Side-chain requirements of a minibinder against Psychrobacter DNA protection during starvation protein

The target is the DNA protection during starvation protein from Psychrobacter.

Target sequence: MSTNQIGLEKKDMTAVINKLNDLLSSYHIFYINVRGYHWNVKGEHFFSLHQQFEELYTNLQIQIDEIAERVLTLGGTPLHAYSDFAQHSSIKEDKGVFNGNDCVRGVVVGLQALIEEQRGMSAVAEEAEDQGTADLVDGYVQEQEKLVWMYNAFLG

Starting binder sequence: QTLEEQVKAFIKKIHKKMKKARKKARALKRILRENGGSMSDDDIKKIKEAIRQLRKKLKKLMDEIYDVLMAYMMKEKAAQ

Backbone model:
């Protein structure tokens, strides 16, 4: 008689919760990297890149809240410490990047890391019969694939 | 009005629509959280579907922003 509010078996969710917290960590590190690109970018195409990075990190902030909410919905506790984010992230901090193309390359690397992590996440969620989590991350992958295409077109 | 100003104005307009949609989705999620135990299965299903449609709308609005910014970036690159 132990199911959560959405009808999933409580103990079957540990793997999904752990993967969501890993993903939450990766999103926070990518978020601060993109904020850094936004603050610090110099040179040609300043308006375009400055605006692009702002849209990206604003959307990442929304997705961070959605991931944390999903962890809570599954009965877990979202990670909430910078040290935990740094430890569990698949994305590394990208310091001292000022050139516009280098910033865009950093964005592409980060998006590719998220896409890879989320494809693995989707498989774990499907195995646990958690279609809600699978749908969530699959939607992020579709959006991020478009962004990778877009940024690669910019780079030439 | 410059092209940059037109792009900024468009993005601001889309953000306004997105803010309204997010607020509505949040209100529907609250209804499920606070009243779900006393609601019929049909009513729960209707609210979940409404939330899903708002999520789709938010994705479409975000795509509109990215499409405009992409078009602008490609125009800048071609002018070089």
């Amino acid at each position: 008689m132990s199911t959560n509010q959405i009808g999933l078996e409580k103990k079957d969710m540990t793997a999904v919760i752990n993967k969501l917290n890993d993903l939450l960590s990766s999103y926070h590190i990518f978020y601060i990297n993109v904020r850094g690109y936004h603050w610090n970018v110099k040179g040609e195409h300043f308006f375009s890149l400055h605006q692009q990075f702002e849209e990206l990190y604003t959307n990442l902030q929304i997705q961070i809240d959605e991931i944390a909410e999903r962890v809570l919905t599954l009965g877990g506790t979202p990670l909430h410490a910078y040290s935990d984010f740094a430890q569990h992230s698949s994305i590394k901090e990208d310091k001292g990047v000022f050139n516009g193309n280098d910033c865009v390359r950093g964005v592409v690397v980060g998006l590719q890391a998220l896409i890879e992590e989320q494809r693995g996440m989707s498989a774990v969620a499907e195995e646990a019969e958690d279609q809600g989590t699978a749908d969530l991350v699959d939607g992020y992958v579709q959006e991020q694939e478009k962004l990778v295409w877009m940024y690669n077109a910019f780079l030439g | 009005q410059t092209l940059e100003e037109q792009v900024k104005a468009f993005i601001k307009k889309i953000h306004k629509k997105m803010k309204k949609a997010r607020k509505k989705a949040r209100a529907l999620k609250r209804i499920l959280r606070e009243n779900g135990g006393s609601m019929s299965d049909d009513d729960i299903k209707k609210i979940k579907e409404a939330i899903r449609q708002l999520r789709k709308k938010l994705k479409k609005l975000m795509d509109e922003i990215y499409d405009v910014l992409m078009a602008y970036m490609m125009k800048e690159k071609a002018a070089q």

All structures and outcomes described here are computed predictions, and none has been measured in an experiment.

1. The first design carries Lys77→Phe in the binder's second helix, and predicted affinity falls. Lys77 rests against target Phe154 and hydrogen bonds to its backbone, whereas the new ring only grazes that residue. A hydrogen bond from binder Gln80 to target Glu44 also disappears. Phenylalanine has no side-chain donor and apparently gains too little aromatic packing to compensate. The starting sequence remains the parent, the best design so far, on which the next mutation is made.

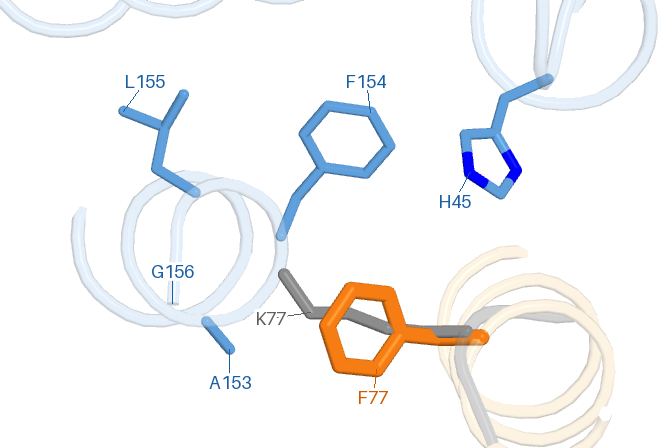
Lys77→Phe beside target His45 and Phe154, with the old side chain in gray, the new one in orange and target residues in blue. Only one of the repeated predictions is pictured each time, with dashes for its possible hydrogen bonds; the text goes by what most predictions agree on, which may be fewer bonds.

2. Ile11→Val, in the first helix, is predicted to be tolerated. Both side chains lie against target Gln51, so the extra carbon of isoleucine seems dispensable. New contacts appear elsewhere, including a salt bridge from binder Arg55 to target Glu66, but they bring no net benefit and the parent is kept.

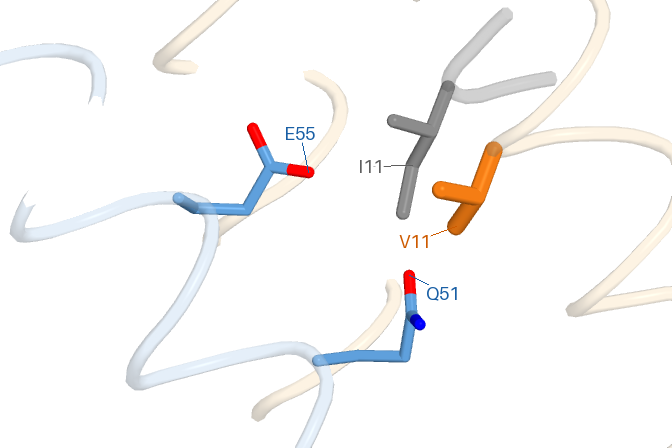
Ile11→Val with target Gln51 and Glu55.

3. With Met70→Ala in the second helix, predicted affinity is essentially unchanged. Alanine still touches target Met150, as methionine does, which suggests that the long, flexible side chain contributes little more than a methyl group can. The mutation is not carried forward.

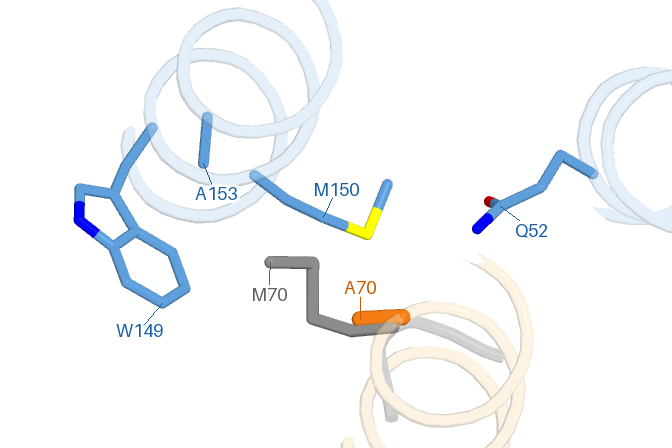
Met70→Ala near target Trp149, Met150 and Ala153.

4. Glu4→Arg reverses a charge near the start of the first helix and is predicted to be neutral. Either residue leans on target Phe47, probably through its methylene groups, which would explain the indifference to charge. Hydrogen bonds from binder Glu76 to target His45 and from binder Gln80 to target Glu44 are lost without evident cost. The parent stays the same.

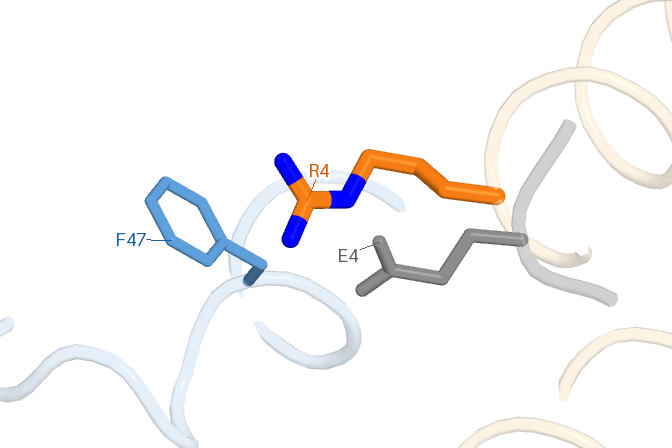
Glu4→Arg next to target Phe47.

5. Leu69→Lys, in the second helix, is predicted to destabilize the complex severely. The parent's leucine nestles among target Gln51, Gln52 and Glu55. Although these residues are polar, their carbon stems offer a surface that plausibly suits a branched hydrocarbon better than a charged side chain. The mutant cannot be placed reliably on the target, so this reading rests on the parent's contacts. Leu69 is retained.

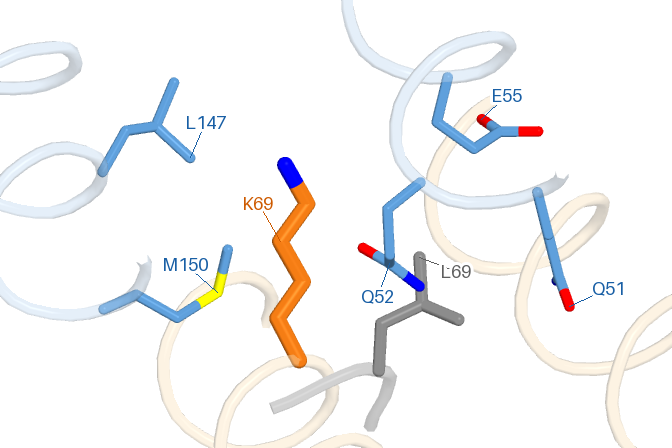
Leu69→Lys among target Gln51, Gln52 and Glu55.

6. When Glu76→Arg is made near the end of the second helix, predicted affinity falls sharply. Glu76 hydrogen bonds to target His45 and Ser48. Arginine is longer, oppositely charged and a donor in place of an acceptor, so it probably cannot serve the same partners. No dependable binding arrangement emerges for this design, and it is discarded.

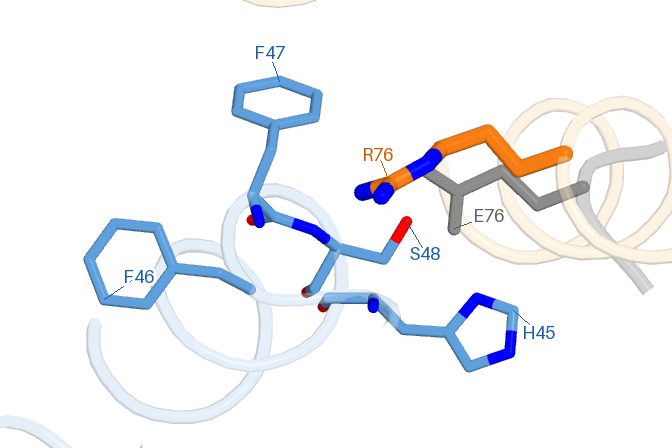
Glu76→Arg, superimposed on the parent's pose, with target His45, Phe47 and Ser48.

7. The second-helix mutation Met73→Lys is predicted to be highly damaging. Methionine fits between target Ser48, Gln52 and Phe154, while the lysine design has no trustworthy placement from which to read contacts. Because the two side chains are similar in length, the likelier problem is the cost of burying a charge. The parent keeps Met73.

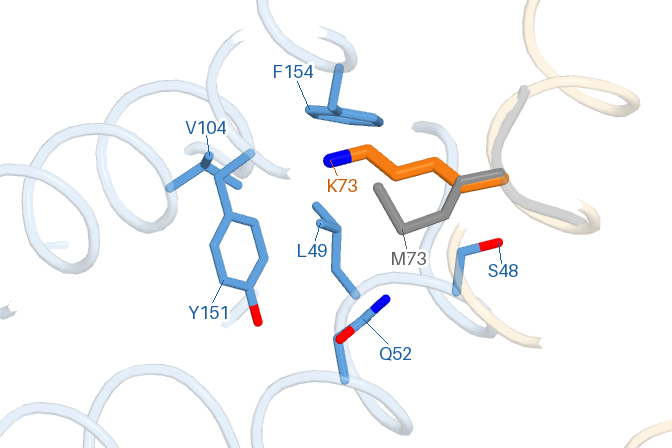
Met73→Lys, overlaid on the parent's pose, with target Ser48, Gln52, Tyr151 and Phe154.

8. Met70→Phe is predicted to stabilize the complex greatly. The ring meets the same target residue as before, Met150, and binder His15 gains packing against target Glu55. These contacts alone do not explain so large an effect. A broad, rigid ring may cover the hydrophobic surface around Met150 in a way that neither alanine nor flexible methionine does. A position that tolerates alanine can thus still have much to offer. This design becomes the parent.

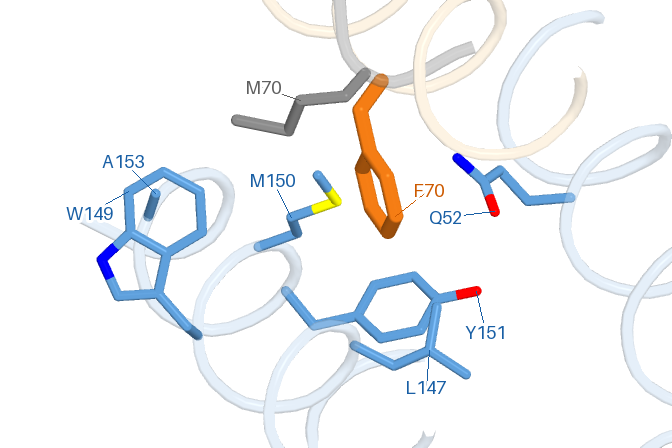
Met70→Phe with target Leu147, Trp149, Met150 and Tyr151.

9. On introducing Leu69→Glu, predicted affinity falls steeply. Glutamate still touches target Gln52 and Glu55, but it loses Gln51 and brings its negative charge close to that of Glu55. An added contact between binder Phe70 and target Trp149 does not rescue the design. Since lysine also fares badly, the site probably disfavors either charge, with repulsion an extra burden for glutamate. The mutation is dropped.

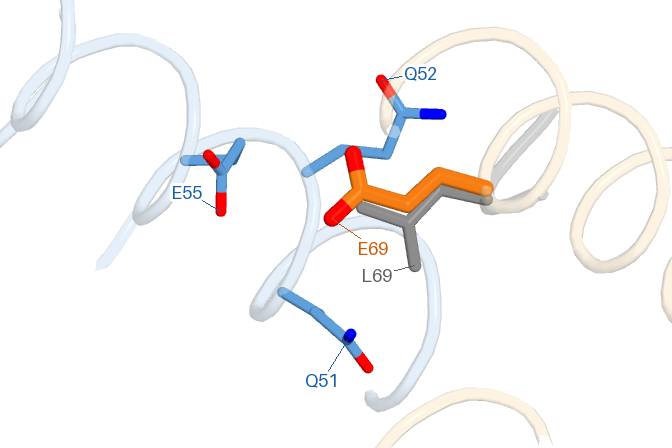
Leu69→Glu facing target Gln51, Gln52 and Glu55.

10. Met62→Gln, in the second helix, is predicted to be advantageous. Glutamine preserves methionine's packing against target Asn59 and adds a hydrogen bond to target Glu55, so an amide appears to suit this polar patch. Other contacts shift as well. Binder Tyr66 and Glu76 settle against target Glu55 and Ser48, respectively, and the backbone of binder Leu69 hydrogen bonds to target Gln52. In the first helix, binder Lys8 and His15 give up packing against target Phe47 and Glu55. Gln62 joins Phe70 in the new parent.

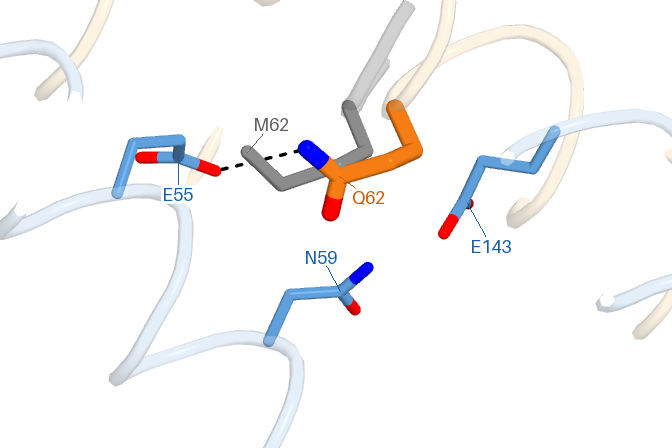
Met62→Gln with target Glu55, Asn59 and Glu143.

11. Arg26→Lys, in the first helix, leaves predicted affinity where it is. Neither residue makes lasting contact with the target, and the positive charge is conserved, so the interface presumably senses little difference. Arg26 stays.

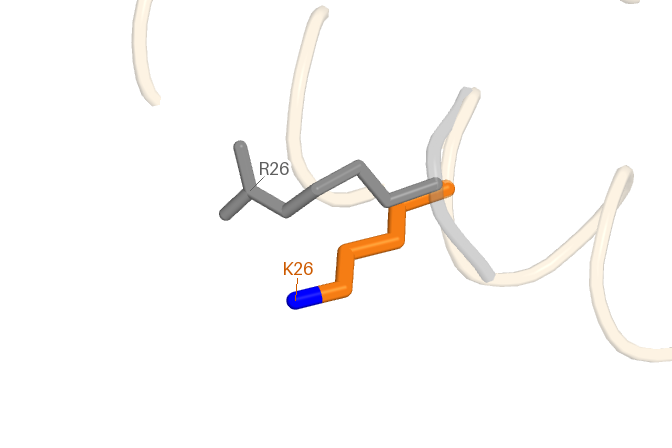
Arg26→Lys, with no target residue near enough to be shown.

12. Tyr72→Glu, in the second helix, is predicted to be tolerated. Tyrosine lies against target Ser48, whereas glutamate only brushes target Gln51, and binder Glu76 also loses its packing against Ser48. That these losses cost so little suggests that position 72 is peripheral to binding. The parent is unchanged.

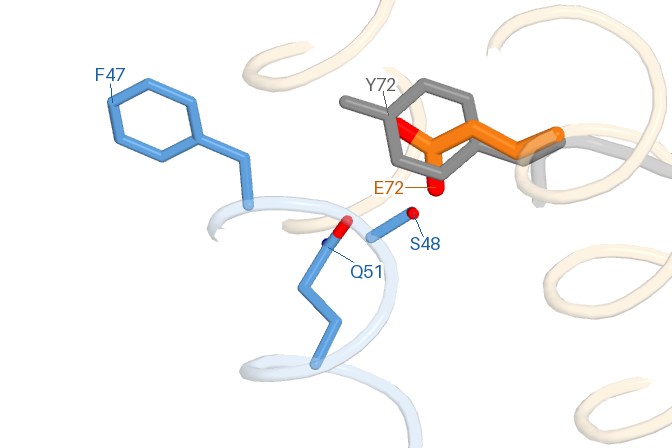
Tyr72→Glu near target Phe47, Ser48 and Gln51.

13. With Tyr66→Trp in the second helix, predicted affinity rises. Tyrosine contacts target Glu55, Glu143, Leu147 and Met150 and hydrogen bonds to Asn59. Tryptophan keeps Glu55, Glu143 and Leu147, exchanges Met150 for Leu56, and hydrogen bonds to Glu143 instead. The indole seems well matched to this mixed site, offering a wide nonpolar face to the leucines and an NH donor to the glutamate. Binder Tyr72 also gains contact with target Phe47, while binder Gln62 loses its packing against Asn59. Trp66 is carried forward into the parent.

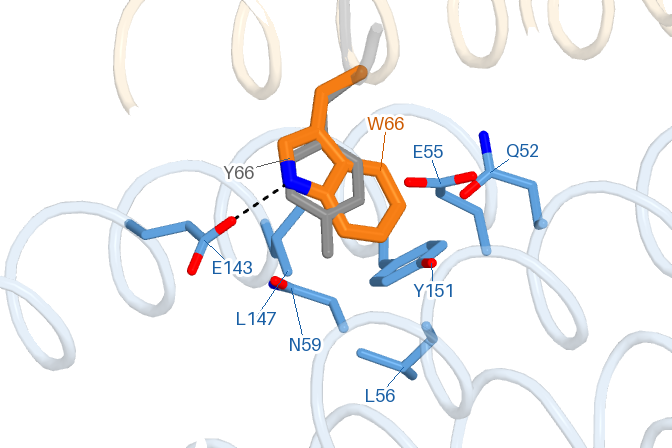
Tyr66→Trp surrounded by target Glu55, Leu56, Asn59, Glu143 and Leu147.

14. Arg30→Met, in the first helix, is predicted neither to stabilize nor to destabilize the complex. The position has no persistent target partner with either side chain. A salt bridge between binder Asp63 and target Lys146 disappears, which hints that this pairing is not essential. The mutation is not adopted.

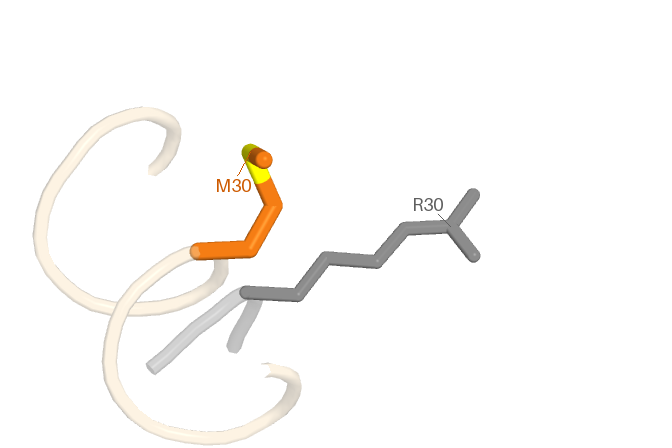
Arg30→Met, with no target residue within drawing range.

15. Asp41→Lys, early in the second helix, has no appreciable effect on predicted affinity. Neither residue engages the target steadily, which probably accounts for the harmless charge reversal. Elsewhere, binder Trp66 picks up target Met150, and binder Met73 loses target Ser48. Asp41 is kept.

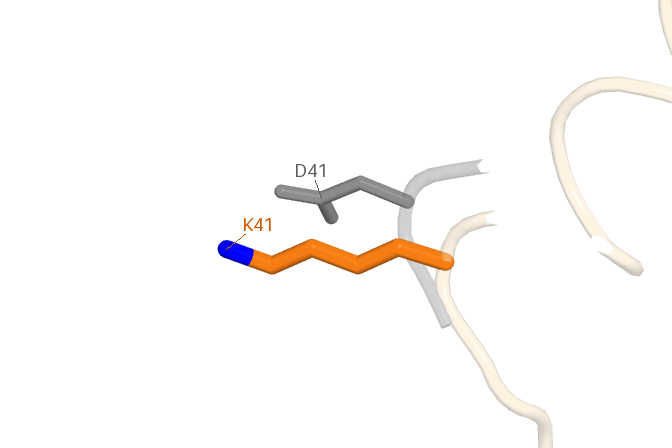
Asp41→Lys, with no target residue close enough to appear.

16. Leu69→Glu, now made in the parent containing Gln62 and Trp66, is predicted to be damaging, though less severely than in design 9. Leucine's packing against target Gln51 and Gln52 is lost, as is its backbone hydrogen bond to Gln52, and the carboxylate again sits beside target Glu55. Gains between binder Gln62 and target Asn59, and between binder Met74 and target Ala153, do not make up the difference. The recurring penalty points to a local chemical mismatch, and Leu69 remains.

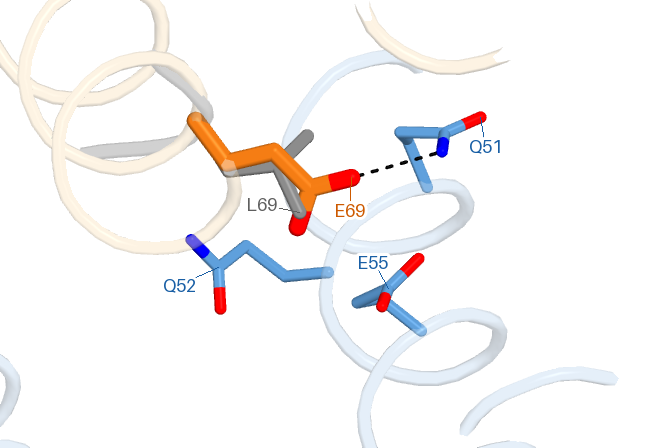
Leu69→Glu alongside target Gln51, Gln52 and Glu55.

17. Glu4→Arg, repeated in the current parent, leaves predicted affinity level. Arginine takes over glutamate's contact with target Phe47, and binder Trp66 additionally reaches target Gln52 and Met150 without net benefit. As in design 4, the sign of the charge seems unimportant here, and the parent is retained.

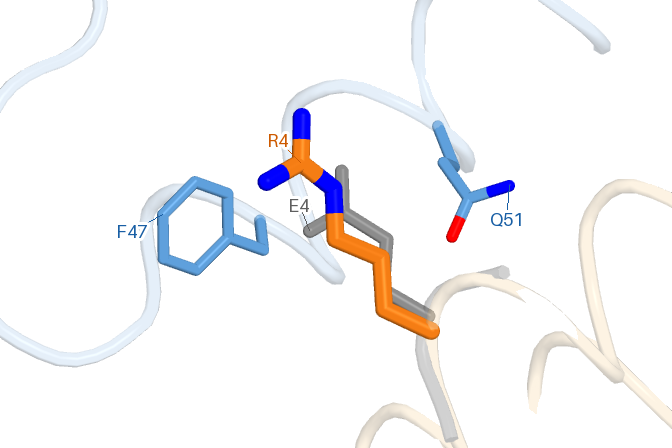
Glu4→Arg with target Phe47 and Gln51.

The best design overall is design 13, which combines Met62→Gln, Tyr66→Trp and Met70→Phe. Its predicted affinity is far above that of the starting binder, and its interface is modelled with confidence.

Final binder sequence: QTLEEQVKAFIKKIHKKMKKARKKARALKRILRENGGSMSDDDIKKIKEAIRQLRKKLKKLQDEIWDVLFAYMMKEKAAQ

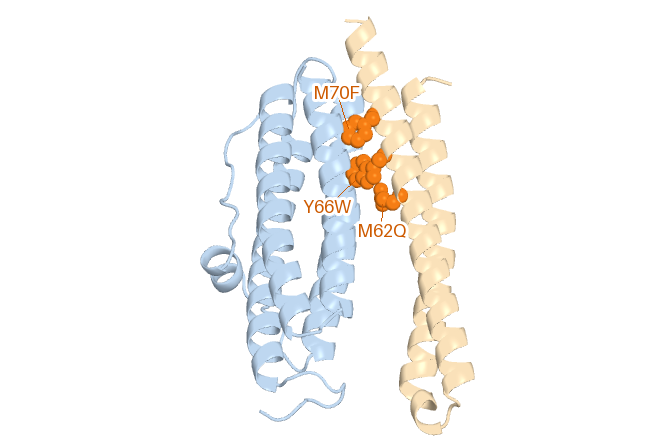
The whole final complex, with the target in pale blue, the binder in pale orange and the side chains that differ from the start as orange spheres.

For this target, the predictions favor an interface carried by the binder's second helix, with a largely nonpolar center at positions 66, 69, 70 and 73. The preferred residues are tryptophan at 66, spanning target Leu56 and Leu147 while hydrogen bonding to Glu143, and phenylalanine at 70, against target Met150. Uncharged, hydrophobic side chains are favored at the other two, with Leu69 on target Gln51, Gln52 and Glu55, and Met73 reaching target Leu49, Tyr151 and Phe154.

On either side of this center, the predictions favor hydrogen bonding: glutamine at binder position 62 for target Glu55, glutamate at 76 for target Ser48, and lysine at 77 for the backbone of target Phe154. They disfavor a charge of either sign at 69, lysine at 73, arginine at 76 and phenylalanine at 77. The substitutions examined at binder positions 4, 11 and 72, and at the non-contacting positions 26, 30 and 41, make little predicted difference.